Side-chain swaps in a minibinder against a sulfur carrier protein

The site on this sulfur carrier protein posed a mixed chemical problem. Nonpolar side chains on its strands and loops lay among several arginines, so a binder had to cover greasy surface while leaving the nearby charges with either water or a polar partner. All structures and binding effects described here were computed, and only experiments could confirm them.

The target sequence was: MAIEVRIPTILRTYTDGAKAVDGNGADLGELFTDLDSRHPGIAARLLDGGELRRFVNVYLNDEDVRFLDGISTALSDGDSVTILPAVAGGMK

The starting design, a helical minibinder of 94 residues, was: SMREKVEEFARAFLQYVKNMTREEIVEFTAKELALPGDEAEELKREAGKAGTREEFLVAVLLFILEQFYDPEEMPEIKEIVEEEVKKFLKATGQ

The predicted pose of the binder on its target:
Amino acid sequence: MAIEVRIPTILRTYTDGAKAVDGNGADLGELFTDLDSRHPGIAARLLDGGELRRFVNVYLNDEDVRFLDGISTALSDGDSVTILPAVAGGMK
Amino acid sequence: SMREKVEEFARAFLQYVKNMTREEIVEFTAKELALPGDEAEELKREAGKAGTREEFLVAVLLFILEQFYDPEEMPEIKEIVEEEVKKFLKATGQ
């Protein structure tokens, strides 16, 4: 399974400057575990306590995962994951 | 689209921080981005150049967005952020 993950500028120090890397996982949570195994330290910048940090959101093929299953959103071979800013409490 | 995502973020950020002081906004942003101390000081320095609340909010939003977007995208993002801050402050009487 190959998931393309587009890396935000600030995190490219973890990927040796790469703007995109491949990852594996049946869902978004497993994908982040896989990314951290390949790029140690990157998951701590994205997650806090197993949940996305407040300013971090994820788009799966241009869909906001907050409207899917969040961290449990299922992934398929060839999917594209993009990490972008969001404010988790902004809709309140 | 990039425009829609940037507009959505800017609106949510502005609504969330609307009652915060400059210092509170800097602390909130640094905490939520998990900024190292030197990057947090850079945020303070760049935002501290602002003379108005409008200029301050634009500076902070651009600081956040440049962490996620590529430099070639930033000129369009700057235009979007400037419009969103202007609209927000007009609508809220700030």
């Amino acid at each position: 399974m190959a998931i393309e993950v587009r890396i935000p500028t600030i995190l490219r120090t973890y990927t040796d400057g790469a703007k995109a890397v491949d990852g594996n996982g049946a869902d978004l949570g497993e994908l982040f575990t896989d990314l951290d195994s390949r790029h140690p330290g990157i998951a701590a910048r994205l997650l806090d306590g197993g949940e996305l940090r407040r300013f971090v959101n994820v788009y799966l093929n241009d869909e906001d995962v907050r409207f899917l299953d969040g961290i449990s959103t299922a992934l398929s071979d060839g999917d594209s994951v993009t990490i972008l800013p969001a404010v988790a409490g902004g809709m309140k | 689209s990039m425009r829609e995502k940037v507009e959505e973020f800017a609106r949510a950020f502005l609504q969330y921080v609307k009652n915060m002081t400059r210092e509170e906004i800097v602390e909130f942003t640094a905490k939520e981005l998990a900024l190292p101390g030197d990057e947090a000081e850079e945020l303070k320095r760049e935002a501290g150049k602002a003379g108005t609340r409008e200029e301050f909010l634009v500076a902070v939003l651009l600081f956040i967005l440049e962490q996620f977007y590529d430099p070639e995208e930033m000129p369009e993002i700057k235009e979007i952020v400037e419009e969103e801050v202007k609209k927000f402050l007009k609508a809220t009487g700030q």

In the starting model, the binder's first helix lay along the target's Leu84 to Val87, and its second helix covered the target's Arg54 and Phe55. The end of the fourth helix and the following loop met the target's Pro8, Thr9, Ile10 and Arg12, as well as Leu84 and Pro85. Each variant was made from the best design so far and compared with it, and swaps were carried forward only when they improved the prediction.

The first variant had glycine in place of Ala12, which rested against the target's Val87 and Gly90, and isoleucine in place of Thr92, a fifth-helix residue with no lasting target contact. The pair was predicted to be tolerated. Gly12 only grazed the target's Val87 and Ala88, and the binder's Phe28 lost contact with the target's Arg54. The alanine methyl group apparently contributed little.

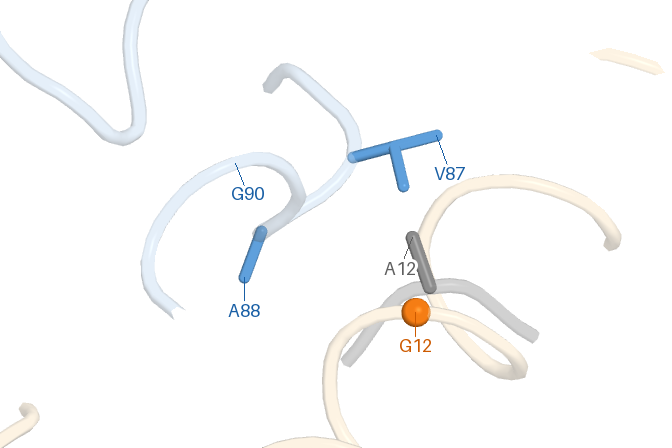
Glycine in place of Ala12 is shown near the target's Val87, Ala88 and Gly90, with the old side chain gray, the new residue orange and the target's residues blue. Only one of the repeated predictions is pictured each time, with dashes for its possible hydrogen bonds; only those that persist from model to model count as bonds in the text.

Alanine was tried in place of Asp70, a loop residue that formed a salt bridge with the target's Arg12. This swap was predicted to diminish binding. The binder could not be placed reliably, so its new contacts were unknown, but the loss of the carboxylate that paired with the arginine was a likely cause.

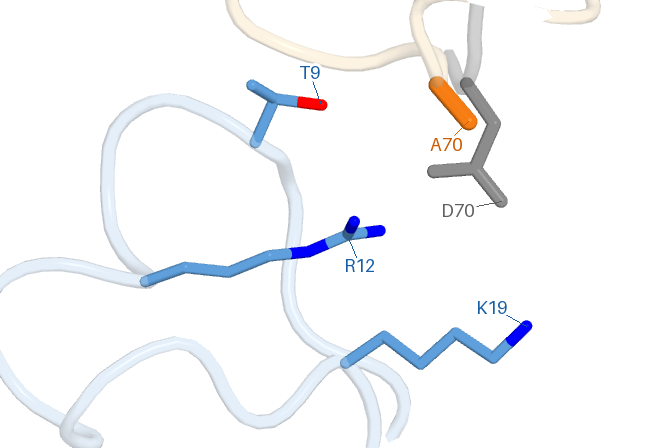
Alanine in place of Asp70 is shown with the target's Thr9, Arg12 and Lys19.

At the end of the fourth helix, isoleucine went in place of Phe68, whose ring lay against the target's Pro8, Leu84 and Pro85. The variant was less likely to bind, by the model, and gave no dependable structure of the complex. Isoleucine is also nonpolar, but it probably could not reproduce the flat face that an aromatic ring offers to prolines.

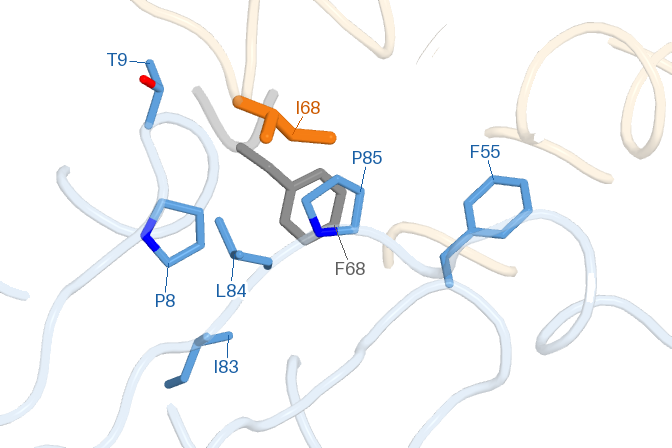
Isoleucine in place of Phe68 is shown among target residues including Pro8, Leu84 and Pro85.

Another variant put leucine in place of Pro36, in the loop after the second helix, where the proline had no consistent contact with the target. Affinity was expected to stay about the same, and the swap was not kept. Leu36 brushed the target's Arg45, while the binder's Ala34 gained contact with the target's Arg53 and the binder's Glu39 paired with Arg45. These added contacts brought no evident benefit in this background.

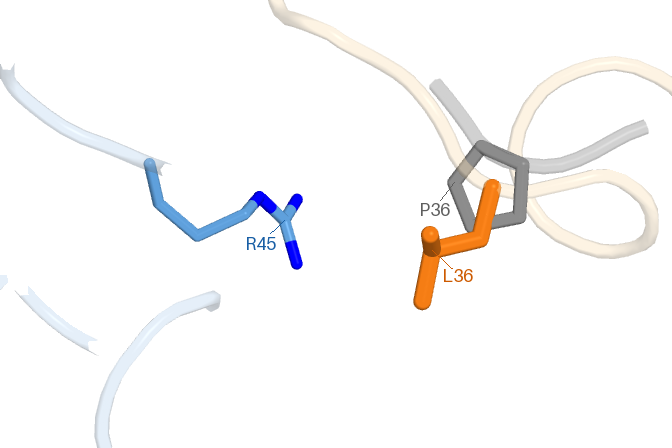
Leucine in place of Pro36 is shown beside the target's Arg45.

Glutamate was then tried in place of Ala12, the first-helix neighbor of the target's Val87 and Gly90. It was predicted to be tolerated, without any gain. The glutamate lay against the same target residues, suggesting that the position had room for a longer side chain and enough exposure for a charge.

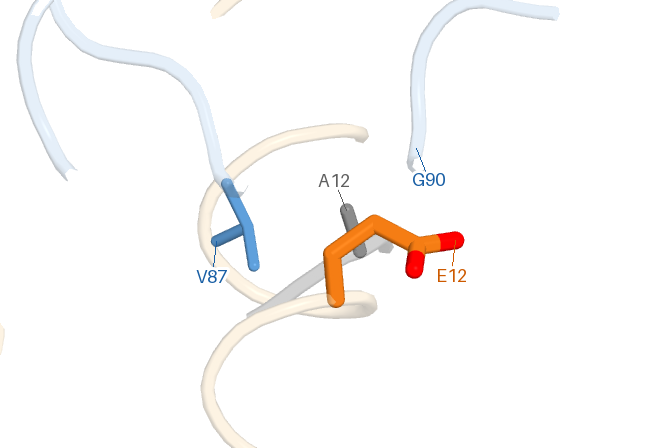
Glutamate in place of Ala12 is shown with the target's Val87 and Gly90.

In the second helix, phenylalanine went in place of Thr29, which made only glancing contact with the target's Phe55. Predicted binding was essentially unchanged. The new ring settled against Phe55, but the binder's Phe13 and Ile64 lost their contacts with that residue, so the swap seemed to trade existing packing for new.

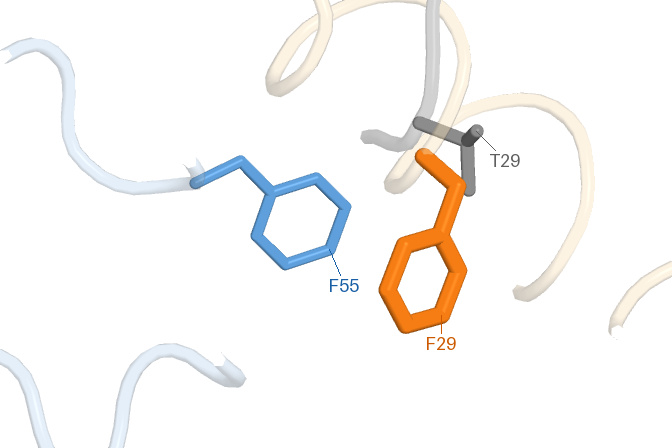
Phenylalanine in place of Thr29 is shown next to the target's Phe55.

Valine was put in place of Phe68, the ring covering the target's Pro8, Leu84 and Pro85. The swap was expected to reduce affinity. No trustworthy arrangement of the two proteins emerged. Valine was probably too short to span this patch, and its branching near the backbone also suits a helix poorly.

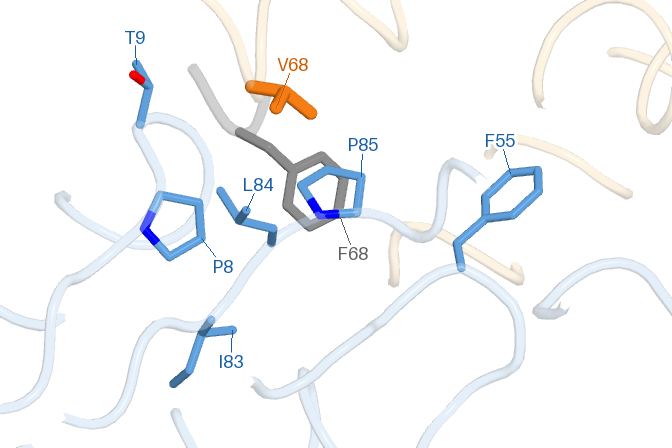
Valine in place of Phe68 is shown with the target's Pro8, Ile83, Leu84 and Pro85.

One variant combined glutamate in place of Ala12, beside the target's Val87 and Gly90, with isoleucine in place of Ala30, a second-helix residue without a regular target partner. The combination was predicted to boost binding and became the best design so far. Glu12 kept the Val87 contact, Ile30 made no lasting one, and the binder's Glu8 no longer sat near the like-charged Asp64 of the target. Less repulsion may have helped. Since glutamate alone had been neutral, Ile30 appeared to matter, alone or together with it, perhaps through packing within the binder.

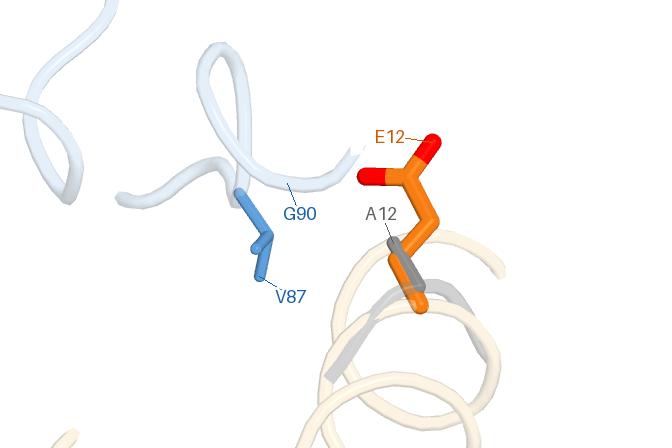
Glutamate in place of Ala12 is shown near the target's Val87 and Gly90.

With Glu12 and Ile30 carried forward, glutamate went in place of Asp38, a third-helix residue that did not steadily engage the target. The swap was predicted to be neutral. Glu38 found no partner either, which fitted a change that preserved the charge outside the interface.

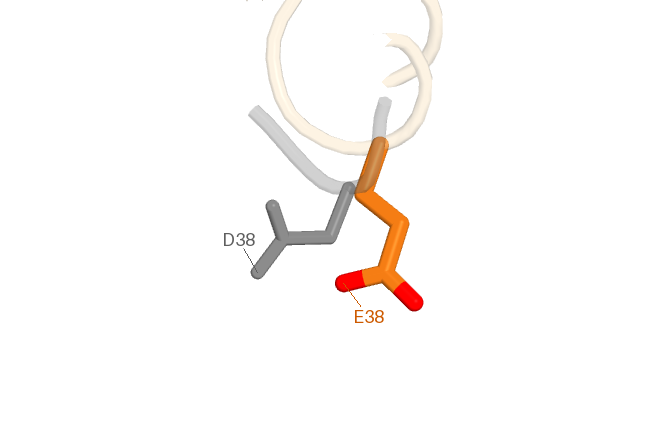
Glutamate in place of Asp38 is shown, with no target residue near enough to draw.

Phenylalanine was tried in place of Leu33, a second-helix residue that leaned on the target's Phe55 and made a backbone hydrogen bond to the target's Arg45. This was predicted to be damaging. The binding geometry was too uncertain to read, but a larger, stiffer side chain may have crowded the other binder residues around Phe55.

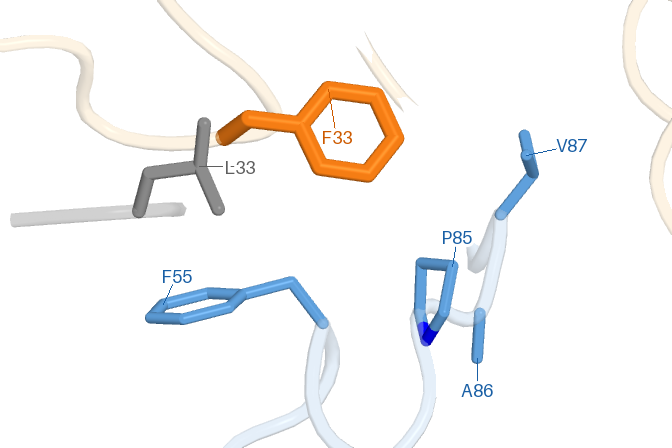
Phenylalanine in place of Leu33 is shown with the target's Phe55, Pro85, Ala86 and Val87.

A first-helix variant had leucine in place of Glu12, which touched the target's Val87, and leucine in place of Lys18, which had no persistent target contact. By the model it was less likely to bind, and its position on the target was unresolved. Both swaps exchanged a charge for a greasy group that may have been left exposed, and neither could be blamed alone.

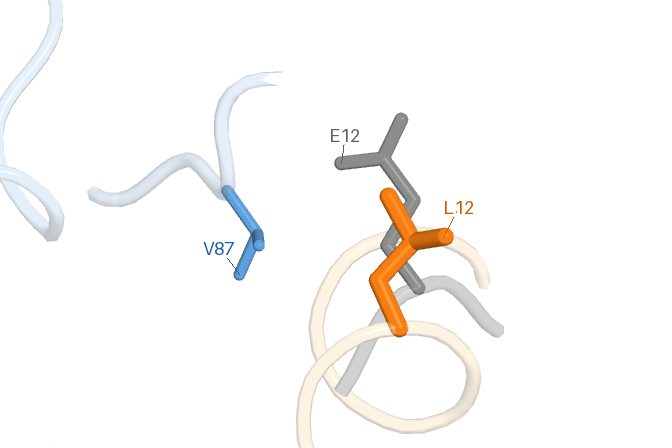
Leucine in place of Glu12 is shown beside the target's Val87.

In the fourth helix, alanine went in place of Ile64 and leucine in place of Phe68. The isoleucine had rested on the target's Phe55, and the phenylalanine on the target's Pro8, Ile83, Leu84 and Pro85. The pair was expected to reduce affinity sharply. No reliable complex was obtained. Shrinking both side chains plausibly stripped packing from adjoining nonpolar patches, though their shares could not be separated.

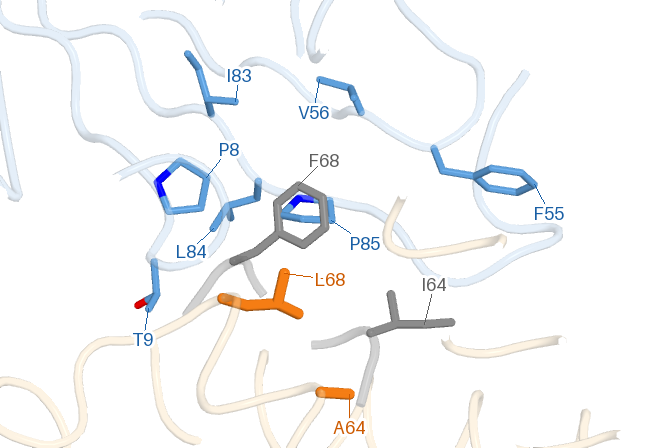
Leucine in place of Phe68 and alanine in place of Ile64 are shown with the target's Pro8, Phe55, Leu84 and Pro85.

Glutamate in place of Phe28, which lay against the target's Phe55, was paired with leucine in place of the binder's Arg53, a fourth-helix residue with no stable target contact. This variant was predicted to be advantageous, and both swaps entered the best design so far. From the second helix, Glu28 formed a salt bridge with the target's Arg54, and the binder's Tyr16 picked up contact with Phe55. The binder's Glu8 paired with the target's Arg66 but again approached the target's Asp64. Better charge matching at Arg54 was a reasonable explanation, although Leu53 might also have helped by stabilizing its helix.

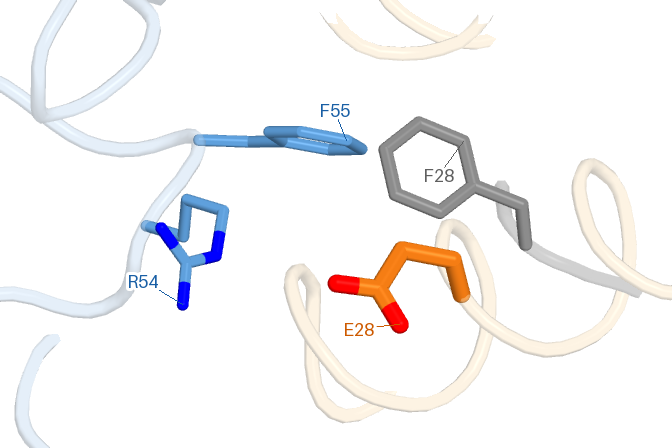
Glutamate in place of Phe28 is shown with the target's Arg54 and Phe55.

The next variant had isoleucine in place of Glu12 and tryptophan in place of Phe68. By then Glu12 formed a salt bridge with the target's Arg66, touched the target's Val87 and hydrogen-bonded to that valine's backbone. Phe68 still covered the target's Pro8, Ile83, Leu84 and Pro85. The swaps were predicted to diminish binding greatly, and the model settled on no clear placement. Isoleucine cannot make glutamate's polar contacts, and tryptophan may have been too bulky, so either or both could have been responsible.

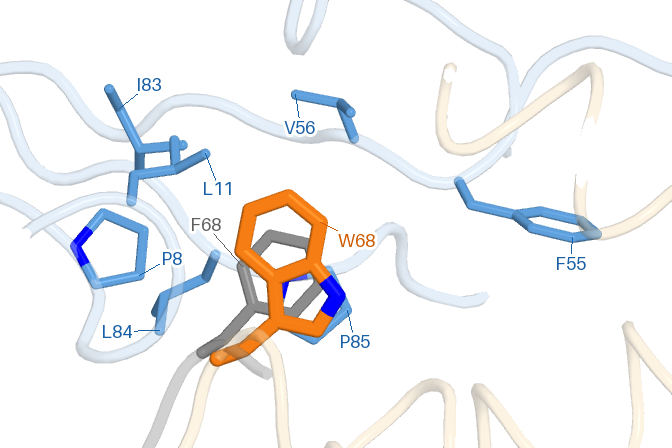
Tryptophan in place of Phe68 is shown among the target's Pro8, Val56, Ile83, Leu84 and Pro85.

Leucine was tried again in place of Pro36, which now rested against the target's Arg45. The swap was expected to enhance affinity and joined the best design so far. Leu36 lay against the same arginine, so the contacts alone did not explain the gain. Because this swap had been neutral earlier, the intervening changes may have positioned the loop so that leucine could better cover the arginine's hydrocarbon stem.

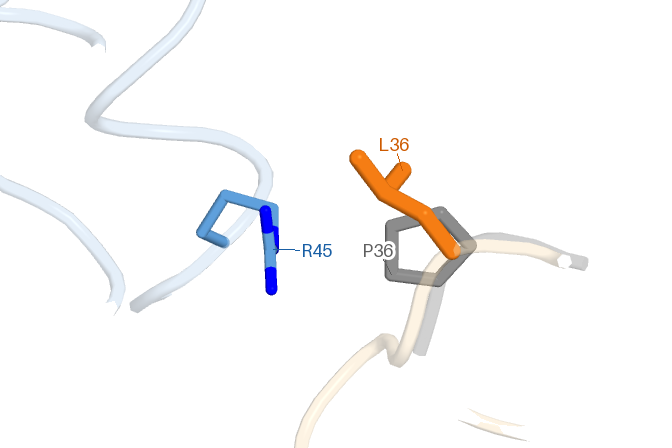
Leucine in place of Pro36 is shown with the target's Arg45.

Alanine went in place of Lys18, a first-helix residue lacking any regular target contact. It was predicted to be tolerated, and Ala18 likewise stayed out of the interface. The lysine therefore seemed dispensable, hinting that the earlier double-leucine variant had suffered from the swap at position 12 or from leucine itself at position 18.

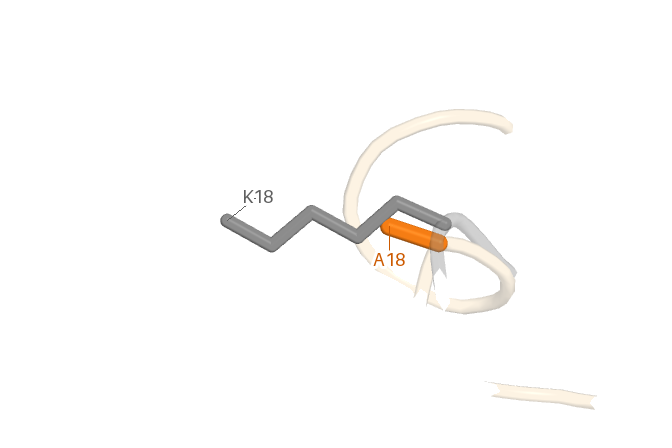
Alanine in place of Lys18 is shown, with no target residue within drawing range.

Arginine in place of Lys5, which stretched across the target's Tyr59 and Leu84, was combined with valine in place of Leu65, which just reached the target's Pro85. The variant was about as likely to bind as before, by the model. Arg5 kept the lysine's packing and formed a salt bridge with the target's Asp62, while Val65 had no lasting contact. Lysine had made that bridge in the starting model, so arginine probably offered little that was new.

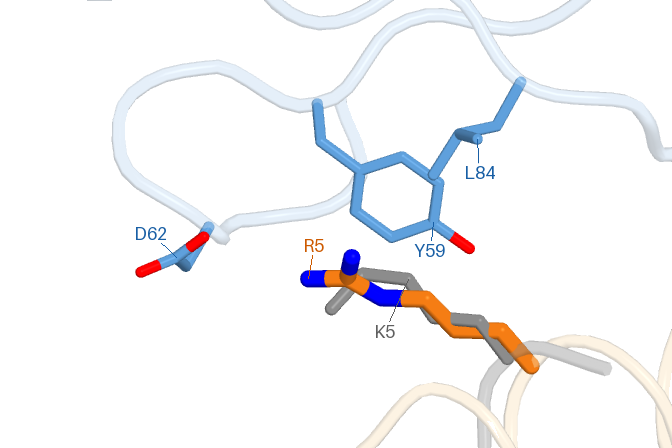
Arginine in place of Lys5 is shown with the target's Tyr59, Asp62 and Leu84.

Alanine was then put in place of Leu65, the fourth-helix residue skimming the target's Pro85. This swap was predicted to boost binding and was carried forward. Ala65 did not steadily touch the target, but the binder's Phe13 gained contact with the target's Val87. The benefit was probably indirect, with a small, helix-favoring residue letting its neighbors settle in a way that the branched valine may not have allowed.

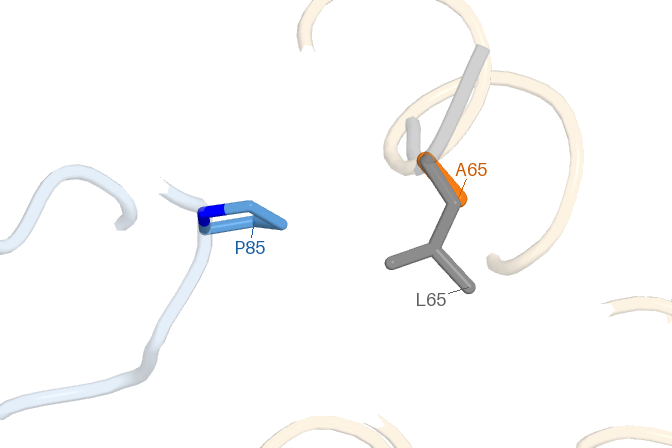
Alanine in place of Leu65 is shown near the target's Pro85.

Another variant had leucine in place of Gln67 and tyrosine in place of Phe68. Gln67 made backbone-to-backbone hydrogen bonds with the target's Thr9 and Ile10 and leaned on Ile10, while Phe68 sat on the target's Pro8, Ile83, Leu84 and Pro85. The pair was predicted to be severely damaging. Both new residues retained those contacts, but the binder's Ile64 shifted from the target's Phe55 to Pro85, and the binder's Glu28 lost its salt bridge with the target's Arg54. The local contacts did not explain so large a loss. Burying the tyrosine hydroxyl may have been costly, though the leucine could not be ruled out.

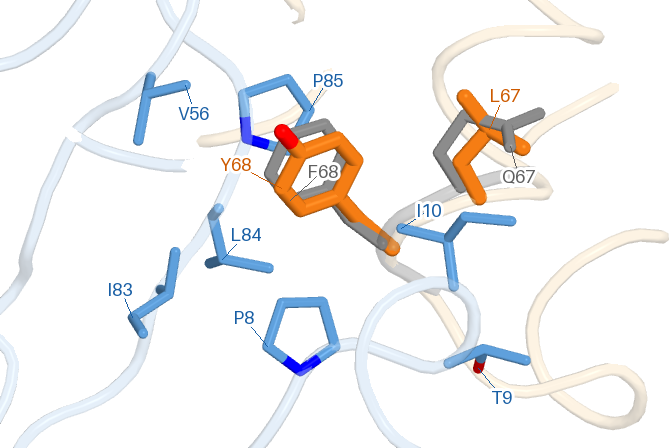
Tyrosine in place of Phe68 and leucine in place of Gln67 are shown with the target's Pro8, Thr9, Ile10, Ile83 and Pro85.

The best design overall carried glutamate in place of Ala12 and Phe28, isoleucine in place of Ala30, leucine in place of Pro36 and Arg53, and alanine in place of Leu65. By the model, it was far more likely to bind than the starting design, and its interface was predicted with confidence.

Its sequence was: SMREKVEEFAREFLQYVKNMTREEIVEETIKELALLGDEAEELKREAGKAGTLEEFLVAVLLFIAEQFYDPEEMPEIKEIVEEEVKKFLKATGQ

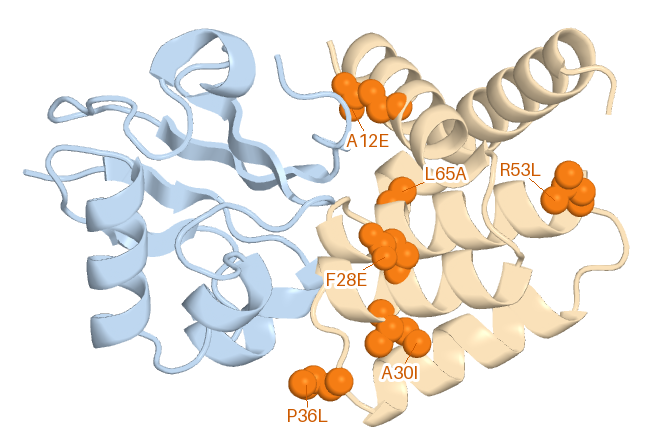
The whole final complex is shown with the target pale blue, the binder pale orange and the side chains that differ from the start as orange spheres.

For this target, the predictions favored a closely fitted nonpolar center. Phenylalanine at binder position 68 covered the target's Pro8 and Ile83 to Pro85, and every variant that replaced it fared worse, although only isoleucine and valine were tested alone. The binder's Phe13, Tyr16, Thr29, Leu33 and Ile64 surrounded the target's Phe55, and the binder's Phe9 covered the target's Pro85 to Val87. Backbone hydrogen bonds tied binder residues 67 and 69 to the target's Thr9 and Ile10 segment.

Around that center, the predictions favored acidic side chains facing the target's arginines: Asp70 with Arg12, Glu28 with Arg54, Glu12 with Arg66 and Glu39 with Arg45. Of these, only Asp70 had its value shown by a single swap. Lysine or arginine at binder position 5 suited the target's Asp62, and leucine at position 36 suited the target's Arg45 once other swaps were present. Alanine was preferred at position 65, just off the interface. The predictions argued against replacing Phe68, removing the charge at position 70 or enlarging Leu33 to phenylalanine and, less certainly, against a large nonpolar side chain at position 12.